Substitutions in a minibinder against a bacterial response regulatory domain

The target is a bacterial response regulatory domain-containing protein, or possibly one domain of it: MVEVAVVSSDNTTASRLADLISAHDFRVTICTPDTLPAALPALFVVAMPALASPEEQVIERLRADETTANVPIVIVSGLPMNELQSVPYASDWTIAIVPEPVEAPVLIDTINFLLGQGQ

The starting design is a minibinder of 94 residues: QSFQERAIELFLKFIRKVKKVVKEKGFSRKLMRELIKEFKEDFRKEFKNEDQDLVYQYINWFINFFRFDFKELLKESEEEIKKKAEELLKKYAQ

Predicted structure:
Amino acid sequence: MVEVAVVSSDNTTASRLADLISAHDFRVTICTPDTLPAALPALFVVAMPALASPEEQVIERLRADETTANVPIVIVSGLPMNELQSVPYASDWTIAIVPEPVEAPVLIDTINFLLGQGQ
Amino acid sequence: QSFQERAIELFLKFIRKVKKVVKEKGFSRKLMRELIKEFKEDFRKEFKNEDQDLVYQYINWFINFFRFDFKELLKESEEEIKKKAEELLKKYAQ
């Protein structure tokens, strides 16, 4: 079973995302920005409530560390898309943005496409 | 010419450039990131007087589609890619 980590400081958001994802044959670990799993997941879903948030810092840390720099990331956020698409990492090949409110098919398709790329 | 038709034309121009770059220099994630940045700038300039929330939603849909269908887009004709882009916008831009 493919492992997905959900990163969020907000328990309600993390639980909702974990429920959506786990219904589609993924093993989901919920973590906070300070408690990332020791064993790397196949993909991170980062619920980013604001620019310069602890969640955004996770994205920057993951991309700065060579051991994690290739793990795909799905950013889930309610921020305006012009803000989300203006950050430097938004053009990263293995990062995709899913706007809130989250529609399960969109989220799952995005996860599957990033996992299927393998590159 | 409608907003959607102009948007698809910019996407087709982007795909033509991607095909040329990949043929001449090969694939790399760094090159694709740079090409995506150029597409976003071209799109923003073309539609700077439009609803910016809508403009950036289109950018997000096209970039996701481009990455998700990348291998097929490199092989497909411009007519086939145009049809797929029209279907994408029908689905998301209701």

The site runs from the target's helical residues Met81, Asn82 and Gln85, through Ser91 and a loop bearing Asp92 and Trp93, to a strand at Ile95 to Ile97 and a helix carrying Phe113. The binder meets it mainly with its second and third helices. All structures and outcomes here are computed, and none has been measured in an experiment.

The first variant puts aspartate in place of Arg33, in the binder's second helix, and ranks lower than the start. Arginine hydrogen bonds to the backbone of target Pro88 and rests against Ser91, whereas aspartate only grazes target Ser91 and Trp93. Binder Ile36 also loses touch with Ser91. The short acid probably lacks the reach for this position, and it cannot donate a hydrogen bond to a backbone carbonyl.

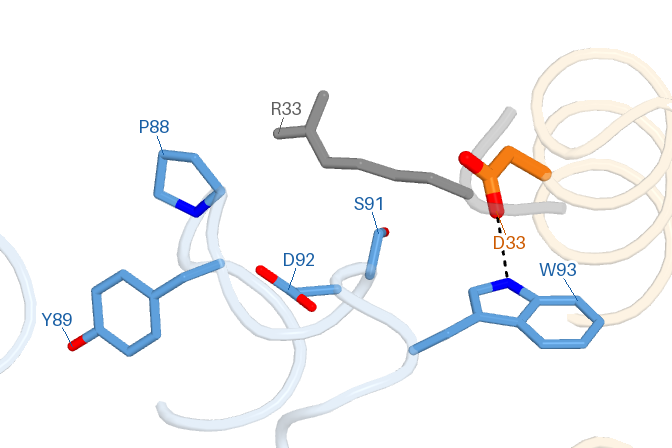
Aspartate (orange) in place of binder Arg33 (gray), with target residues including Pro88, Ser91 and Trp93 in blue. These views use one predicted model apiece and draw its polar contacts as dashes; the description keeps to bonds found in a majority of the models.

With serine in place of Arg67, in the binder's third helix, the predicted effect is negative. Arginine hydrogen bonds to the target backbone at Asp92 and Ile95 and lies against Trp93 and Ala96. Serine makes other hydrogen bonds, to target Trp93 and Gln117, but offers little surface for packing, which may explain the loss. Arginine stays.

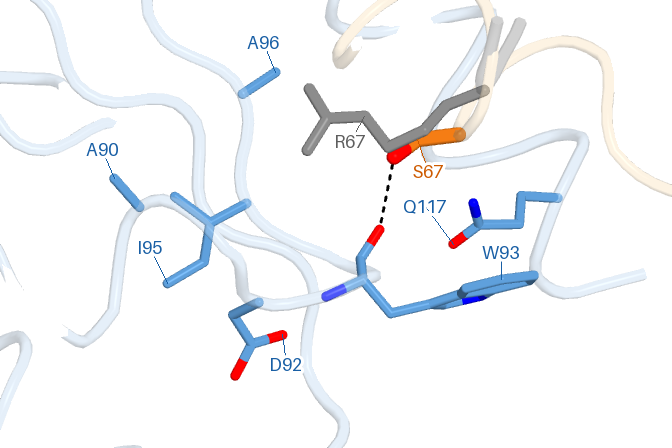
Serine in place of binder Arg67, with target Asp92, Trp93, Ile95 and Gln117.

Lysine in place of Arg29 comes together with lysine in place of Phe68, and the modelled interface improves greatly. In the second helix, Lys29 gives up arginine's hydrogen bonds to target Asn70 and Gln119, stays against Trp93 and adds Thr94. In the third, Lys68 keeps the contact with target Phe113 but drops Thr110. Binder Arg33 also comes to touch target Asp92. These contacts do not readily explain so large a gain, and neither substitution can be credited alone. Both are carried forward.

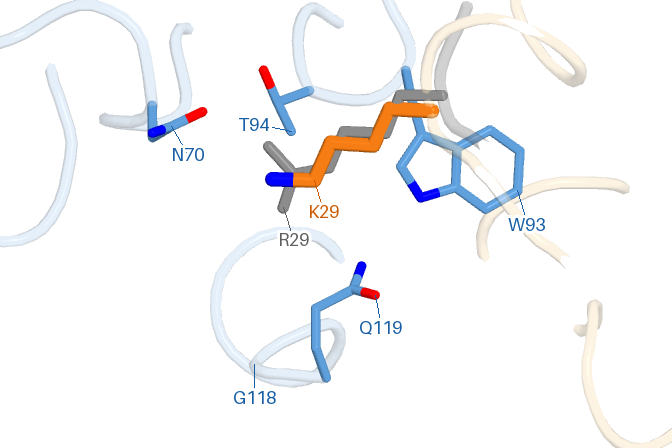
Lysine in place of binder Arg29, with target Asn70, Trp93, Thr94 and Gln119.

A variant with isoleucine in place of Tyr56, in the third helix, ranks far lower than the best design so far. Tyrosine lies across target Met81, Asn82 and Gln85. With isoleucine, the binder cannot be placed reliably, so there are no new contacts to interpret. A side chain that branches next to the backbone may fit poorly against this target helix, though that is conjecture.

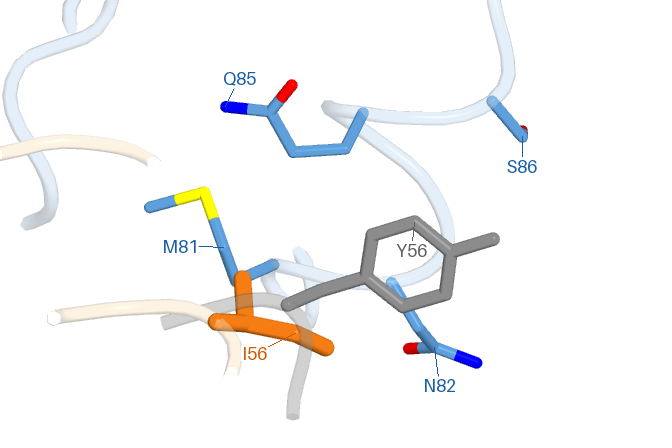
Isoleucine in place of binder Tyr56, with target Met81, Asn82 and Gln85.

Histidine in place of Arg67 leaves the ranking about the same. The ring retains arginine's contacts with target Trp93 and Phe113 but loses the backbone hydrogen bonds at Asp92 and Ile95, and binder Ile36 slips off Trp93. Contact with the aromatic side chains may therefore supply much of this position's value. The substitution is not kept.

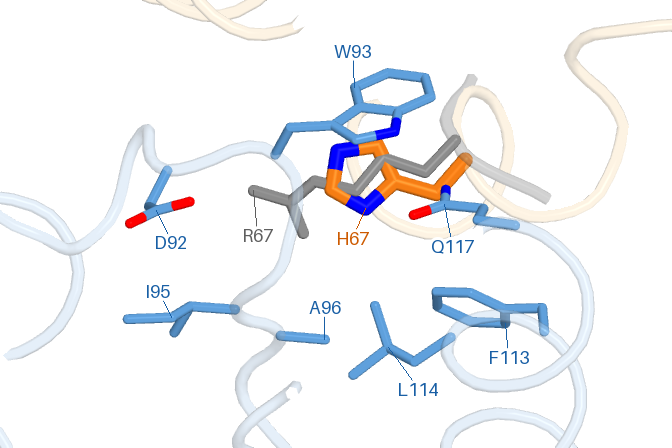
Histidine in place of binder Arg67, with target Asp92, Trp93, Ile95 and Phe113.

For alanine in place of Tyr56, the predicted effect is positive. The methyl group still touches target Met81 and Asn82, while binder Ile59 takes up contact with Gln85. Binder Arg44 and Asp53 gain hydrogen bonds to the target backbone at Gln85 and Asn82, respectively. Removing bulk plausibly lets the helices settle closer, which the branched isoleucine might not allow. Ala56 joins the best design so far.

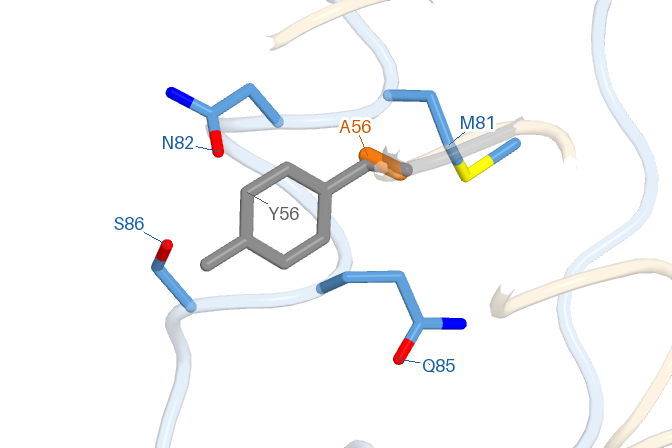
Alanine in place of binder Tyr56, with target Met81, Asn82 and Gln85.

Leucine in place of Ile36, in the second helix, has a neutral predicted effect. Both isomers sit against target Ser91 and Trp93, although with leucine, binder Lys40 loses its packing against target Gln85. Either aliphatic shape seems adequate here, and isoleucine is retained.

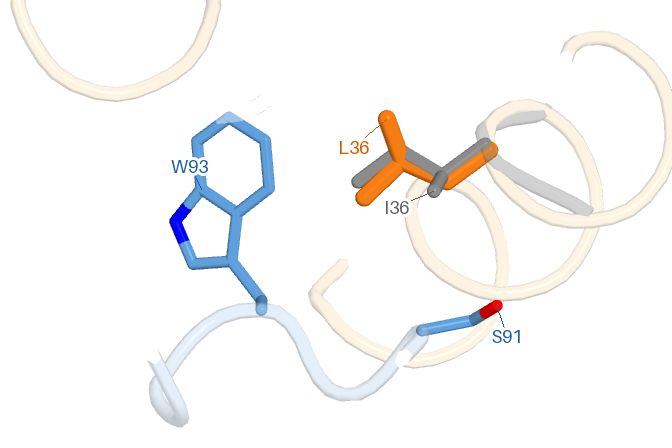
Leucine in place of binder Ile36, with target Ser91 and Trp93.

With arginine in place of Lys40 and isoleucine in place of Gln57, the modelled interface deteriorates sharply. In the second helix, arginine keeps hydrogen bonds to the side chains of target Gln85 and Ser91, but its backbone partner shifts from Gln85 to Ala90. In the third, isoleucine touches target Met81 as glutamine does. Binder Arg44, Asp53 and Ile59 lose the contacts that arrived with Ala56, and Arg44 bonds to target Ser86 instead. The pair appears to disturb that close fit, but either substitution could be responsible, and neither is kept.

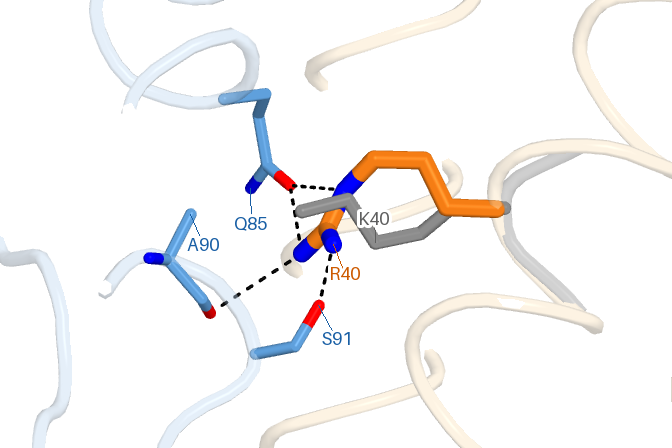
Arginine in place of binder Lys40, with target Gln85, Ala90 and Ser91.

Methionine in place of Asn60 and valine in place of Phe70, both in the third helix, have a strongly negative predicted effect. Asparagine bridges the target's Gln85 side chain and Ile97 backbone with hydrogen bonds, while methionine keeps only the contact with Met81. Binder Asn64 also loses its hold on target Ile97 and Phe113. Valine still meets target Trp93, though it is much smaller than phenylalanine. The lost polar links are a likely cause, but their share cannot be separated from that of the lost ring.

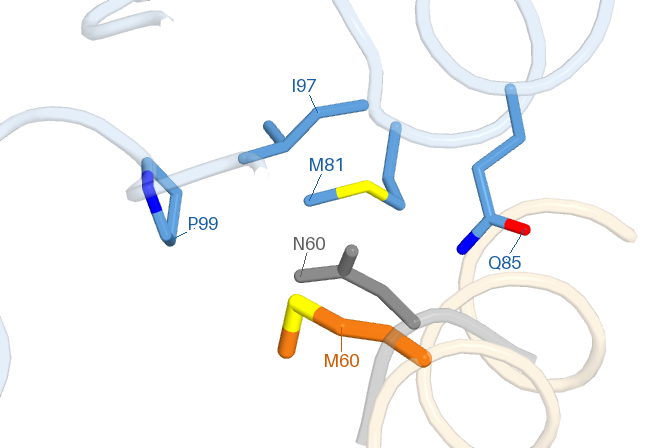
Methionine in place of binder Asn60, with target Met81, Gln85 and Ile97.

The variant with methionine in place of Lys40 and tyrosine in place of Phe70 ranks about level with the best design so far. Methionine lies along target Gln85 and Ser91 without lysine's hydrogen bonds. Binder Arg44 and Asn60 also lose bonds to Gln85, while the backbone of Ala56 gains one. Tyrosine stays against target Trp93 and adds a hydrogen bond to Gln119. Gains and losses may cancel, or both substitutions may be mild. Neither is carried forward.

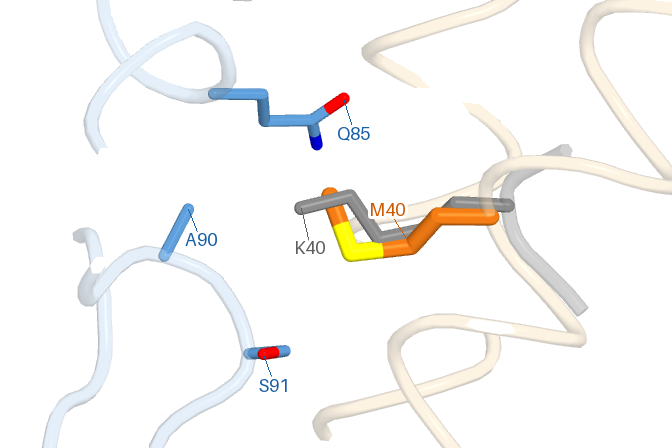
Methionine in place of binder Lys40, with target Gln85, Ala90 and Ser91.

Leucine in place of Lys40, on its own, ranks lower. It touches target Gln85 but no longer reaches Ser91, and lysine's hydrogen bonds disappear. Binder Asp53 loses its bond to target Asn82, and binder Gln57 parts from Met81. New bonds from binder Arg44 and Ala56 to the Gln85 side chain apparently do not compensate. A slender chain with a polar tip seems better suited here than a branched hydrocarbon.

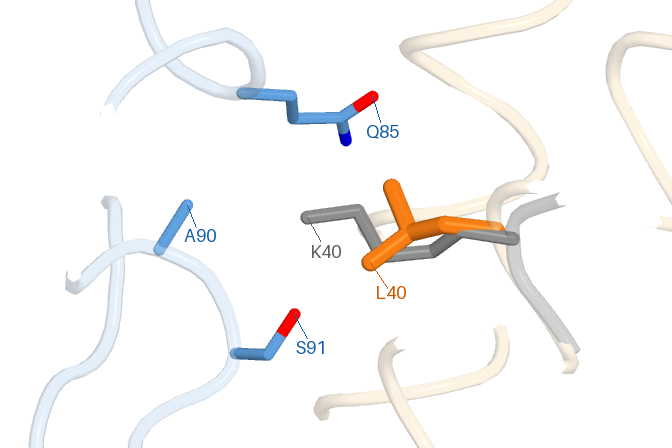
Leucine in place of binder Lys40, with target Gln85, Ala90 and Ser91.

With lysine in place of Arg67, the modelled interface improves. In this design, arginine hydrogen bonds to the target backbone at Ala90, Asp92, Trp93 and Ile95. Lysine keeps only the bonds to Asp92 and Ile95, along with the packing against Trp93 and Phe113, so the contacts alone do not explain the gain. Its compact ammonium group may fit among the backbone carbonyls with less strain. Lys67 is carried forward.

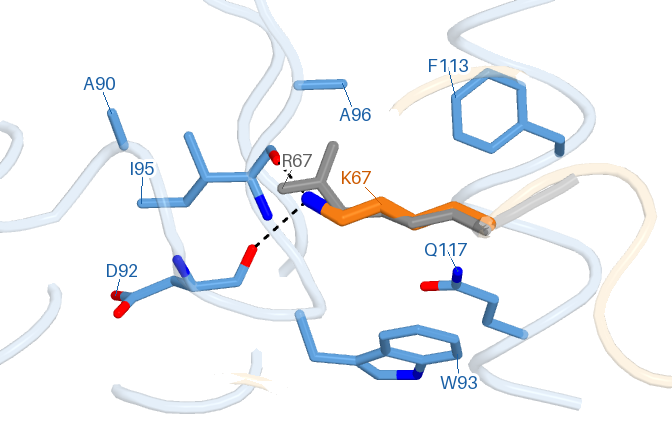
Lysine in place of binder Arg67, with target Ala90, Asp92, Trp93, Ile95 and Phe113.

Asparagine in place of Arg33, paired with leucine in place of Phe66, makes little difference to the ranking. Asparagine gives up the salt bridge to target Asp92 and the bond to Pro88, but still touches Asp92 and bonds to the Trp93 backbone. Leucine, in the third helix, preserves contact with target Trp93. Binder Lys29 leaves Trp93 and takes over the salt bridge, which may be a compensation, although it comes near the like charge of target Arg63. The pair is not kept.

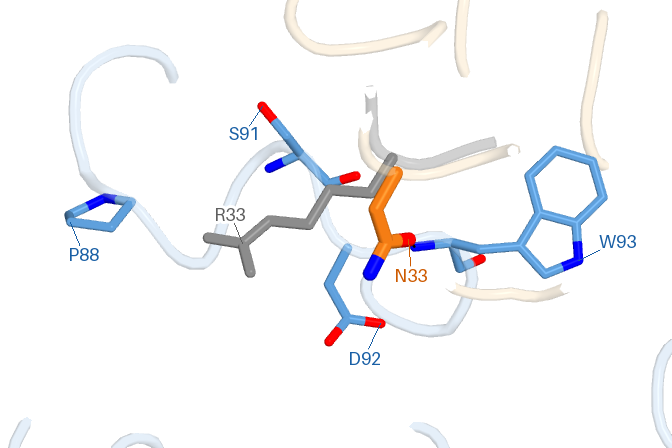
Asparagine in place of binder Arg33, with target Pro88, Asp92 and Trp93.

The predicted effect of asparagine in place of Lys67 is negative. Contact with target Trp93 and Phe113 survives, but the backbone hydrogen bonds at Asp92 and Ile95 go, as does the salt bridge from binder Arg33 to Asp92. Length and charge probably both help lysine. Since histidine matches arginine without those backbone bonds, the amount of surface offered for packing may matter too.

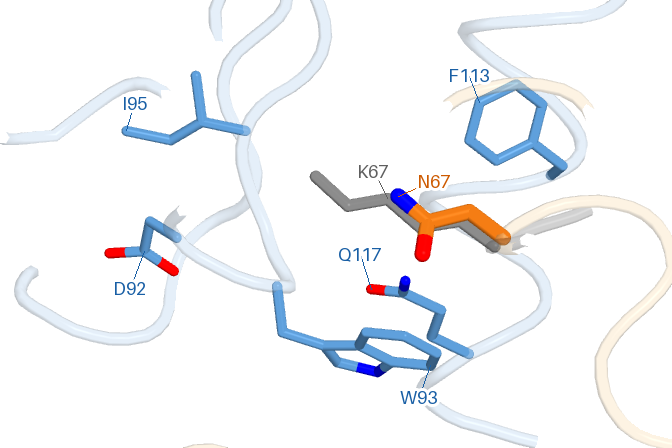
Asparagine in place of binder Lys67, with target Asp92, Trp93, Ile95 and Phe113.

Tyrosine in place of Gln57 leaves the modelled interface about as good as before. The ring keeps the contact with target Met81 and extends to Pro99. Elsewhere, binder Lys68 meets target Asp109, while binder Lys37 leaves target Ser91. There appears to be room for a large side chain here but no reward for it, and glutamine stays.

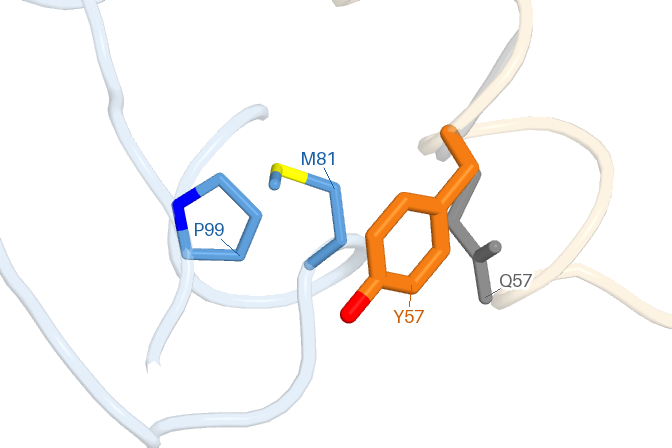
Tyrosine in place of binder Gln57, with target Met81 and Pro99.

With tyrosine in place of Phe27, in the loop before the second helix, the ranking holds steady. Both rings rest against target Trp93, and tyrosine adds a hydrogen bond to it. That bond may merely replace one with water. The substitution is not adopted.

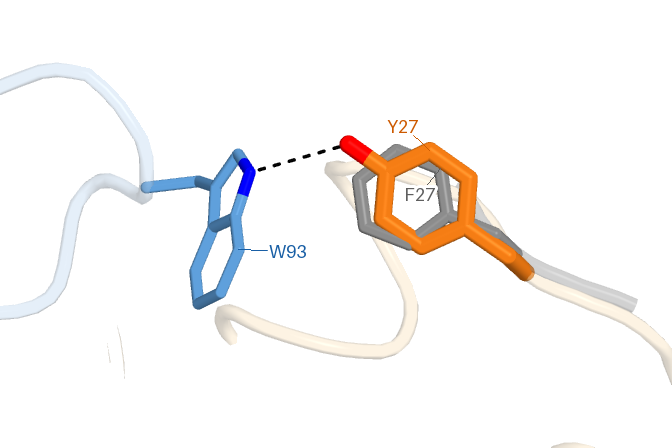
Tyrosine in place of binder Phe27, with target Trp93.

Tyrosine in place of Met32, in the second helix, has no clear predicted effect. It maintains contact with target Trp93 and adds Asp92, but binder Arg33 loses its bond to Pro88 and its packing against Asp92, and binder Lys29 leaves target Thr94. The larger ring seems to gain contact at its neighbours' expense, and methionine remains.

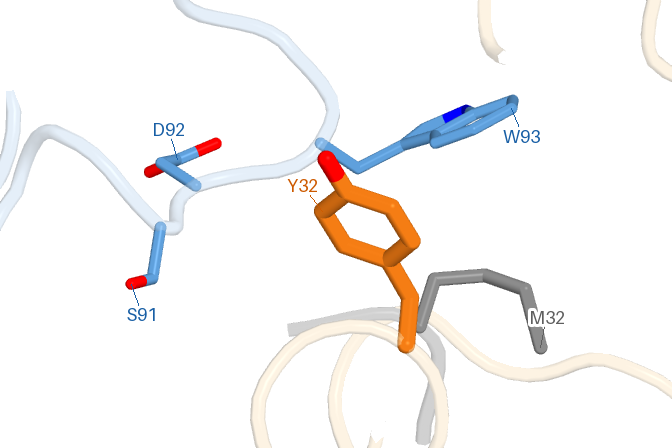
Tyrosine in place of binder Met32, with target Ser91, Asp92 and Trp93.

The best design overall has lysine in place of Arg29, Arg67 and Phe68, and alanine in place of Tyr56. It ranks far higher than the start, and its interface is predicted with confidence.

Its sequence is: QSFQERAIELFLKFIRKVKKVVKEKGFSKKLMRELIKEFKEDFRKEFKNEDQDLVAQYINWFINFFKKDFKELLKESEEEIKKKAEELLKKYAQ

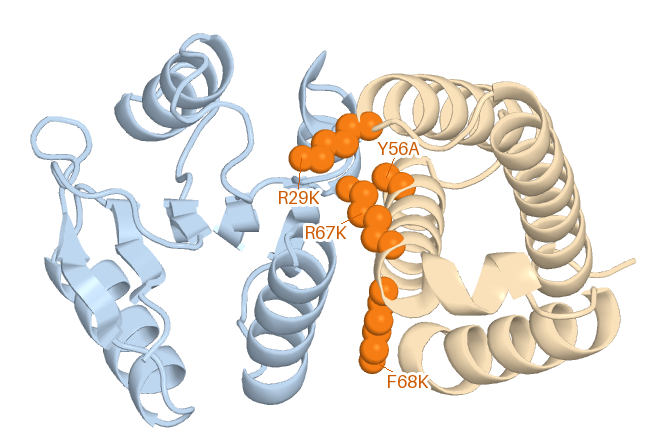
The whole final complex, with the target in pale blue, the binder in pale orange and the side chains that differ from the start as orange spheres.

The predictions favor a binder that surrounds target Trp93 with nonpolar surface and offers hydrogen bonds to the target backbone on either side of it. Binder Phe27, Met32, Phe66 and Phe70 provide that surface, along with the chains of Lys29 and Lys67. Aromatic or sizeable aliphatic alternatives at 27, 32, 36, 66 and 70 are tolerated without predicted gain, though 66 and 70 are tested only in paired substitutions. At 67, lysine is preferred, reaching the backbone of target Asp92 and Ile95 while lying against Trp93 and Phe113. Lysines at 29 and 68 are favored as a pair, and in the final model Lys68 forms a salt bridge with target Asp109.

Near target Met81 and Gln85, the predictions favor a small residue at binder position 56, with Lys40, Arg44, Asp53 and Asn60 supplying hydrogen bonds around it. They argue against isoleucine at 56, leucine at 40, aspartate at 33, and serine or asparagine at 67. Arginine at 40 with isoleucine at 57, and methionine at 60 with valine at 70, are strongly disfavored as combinations, with the part played by each substitution unresolved.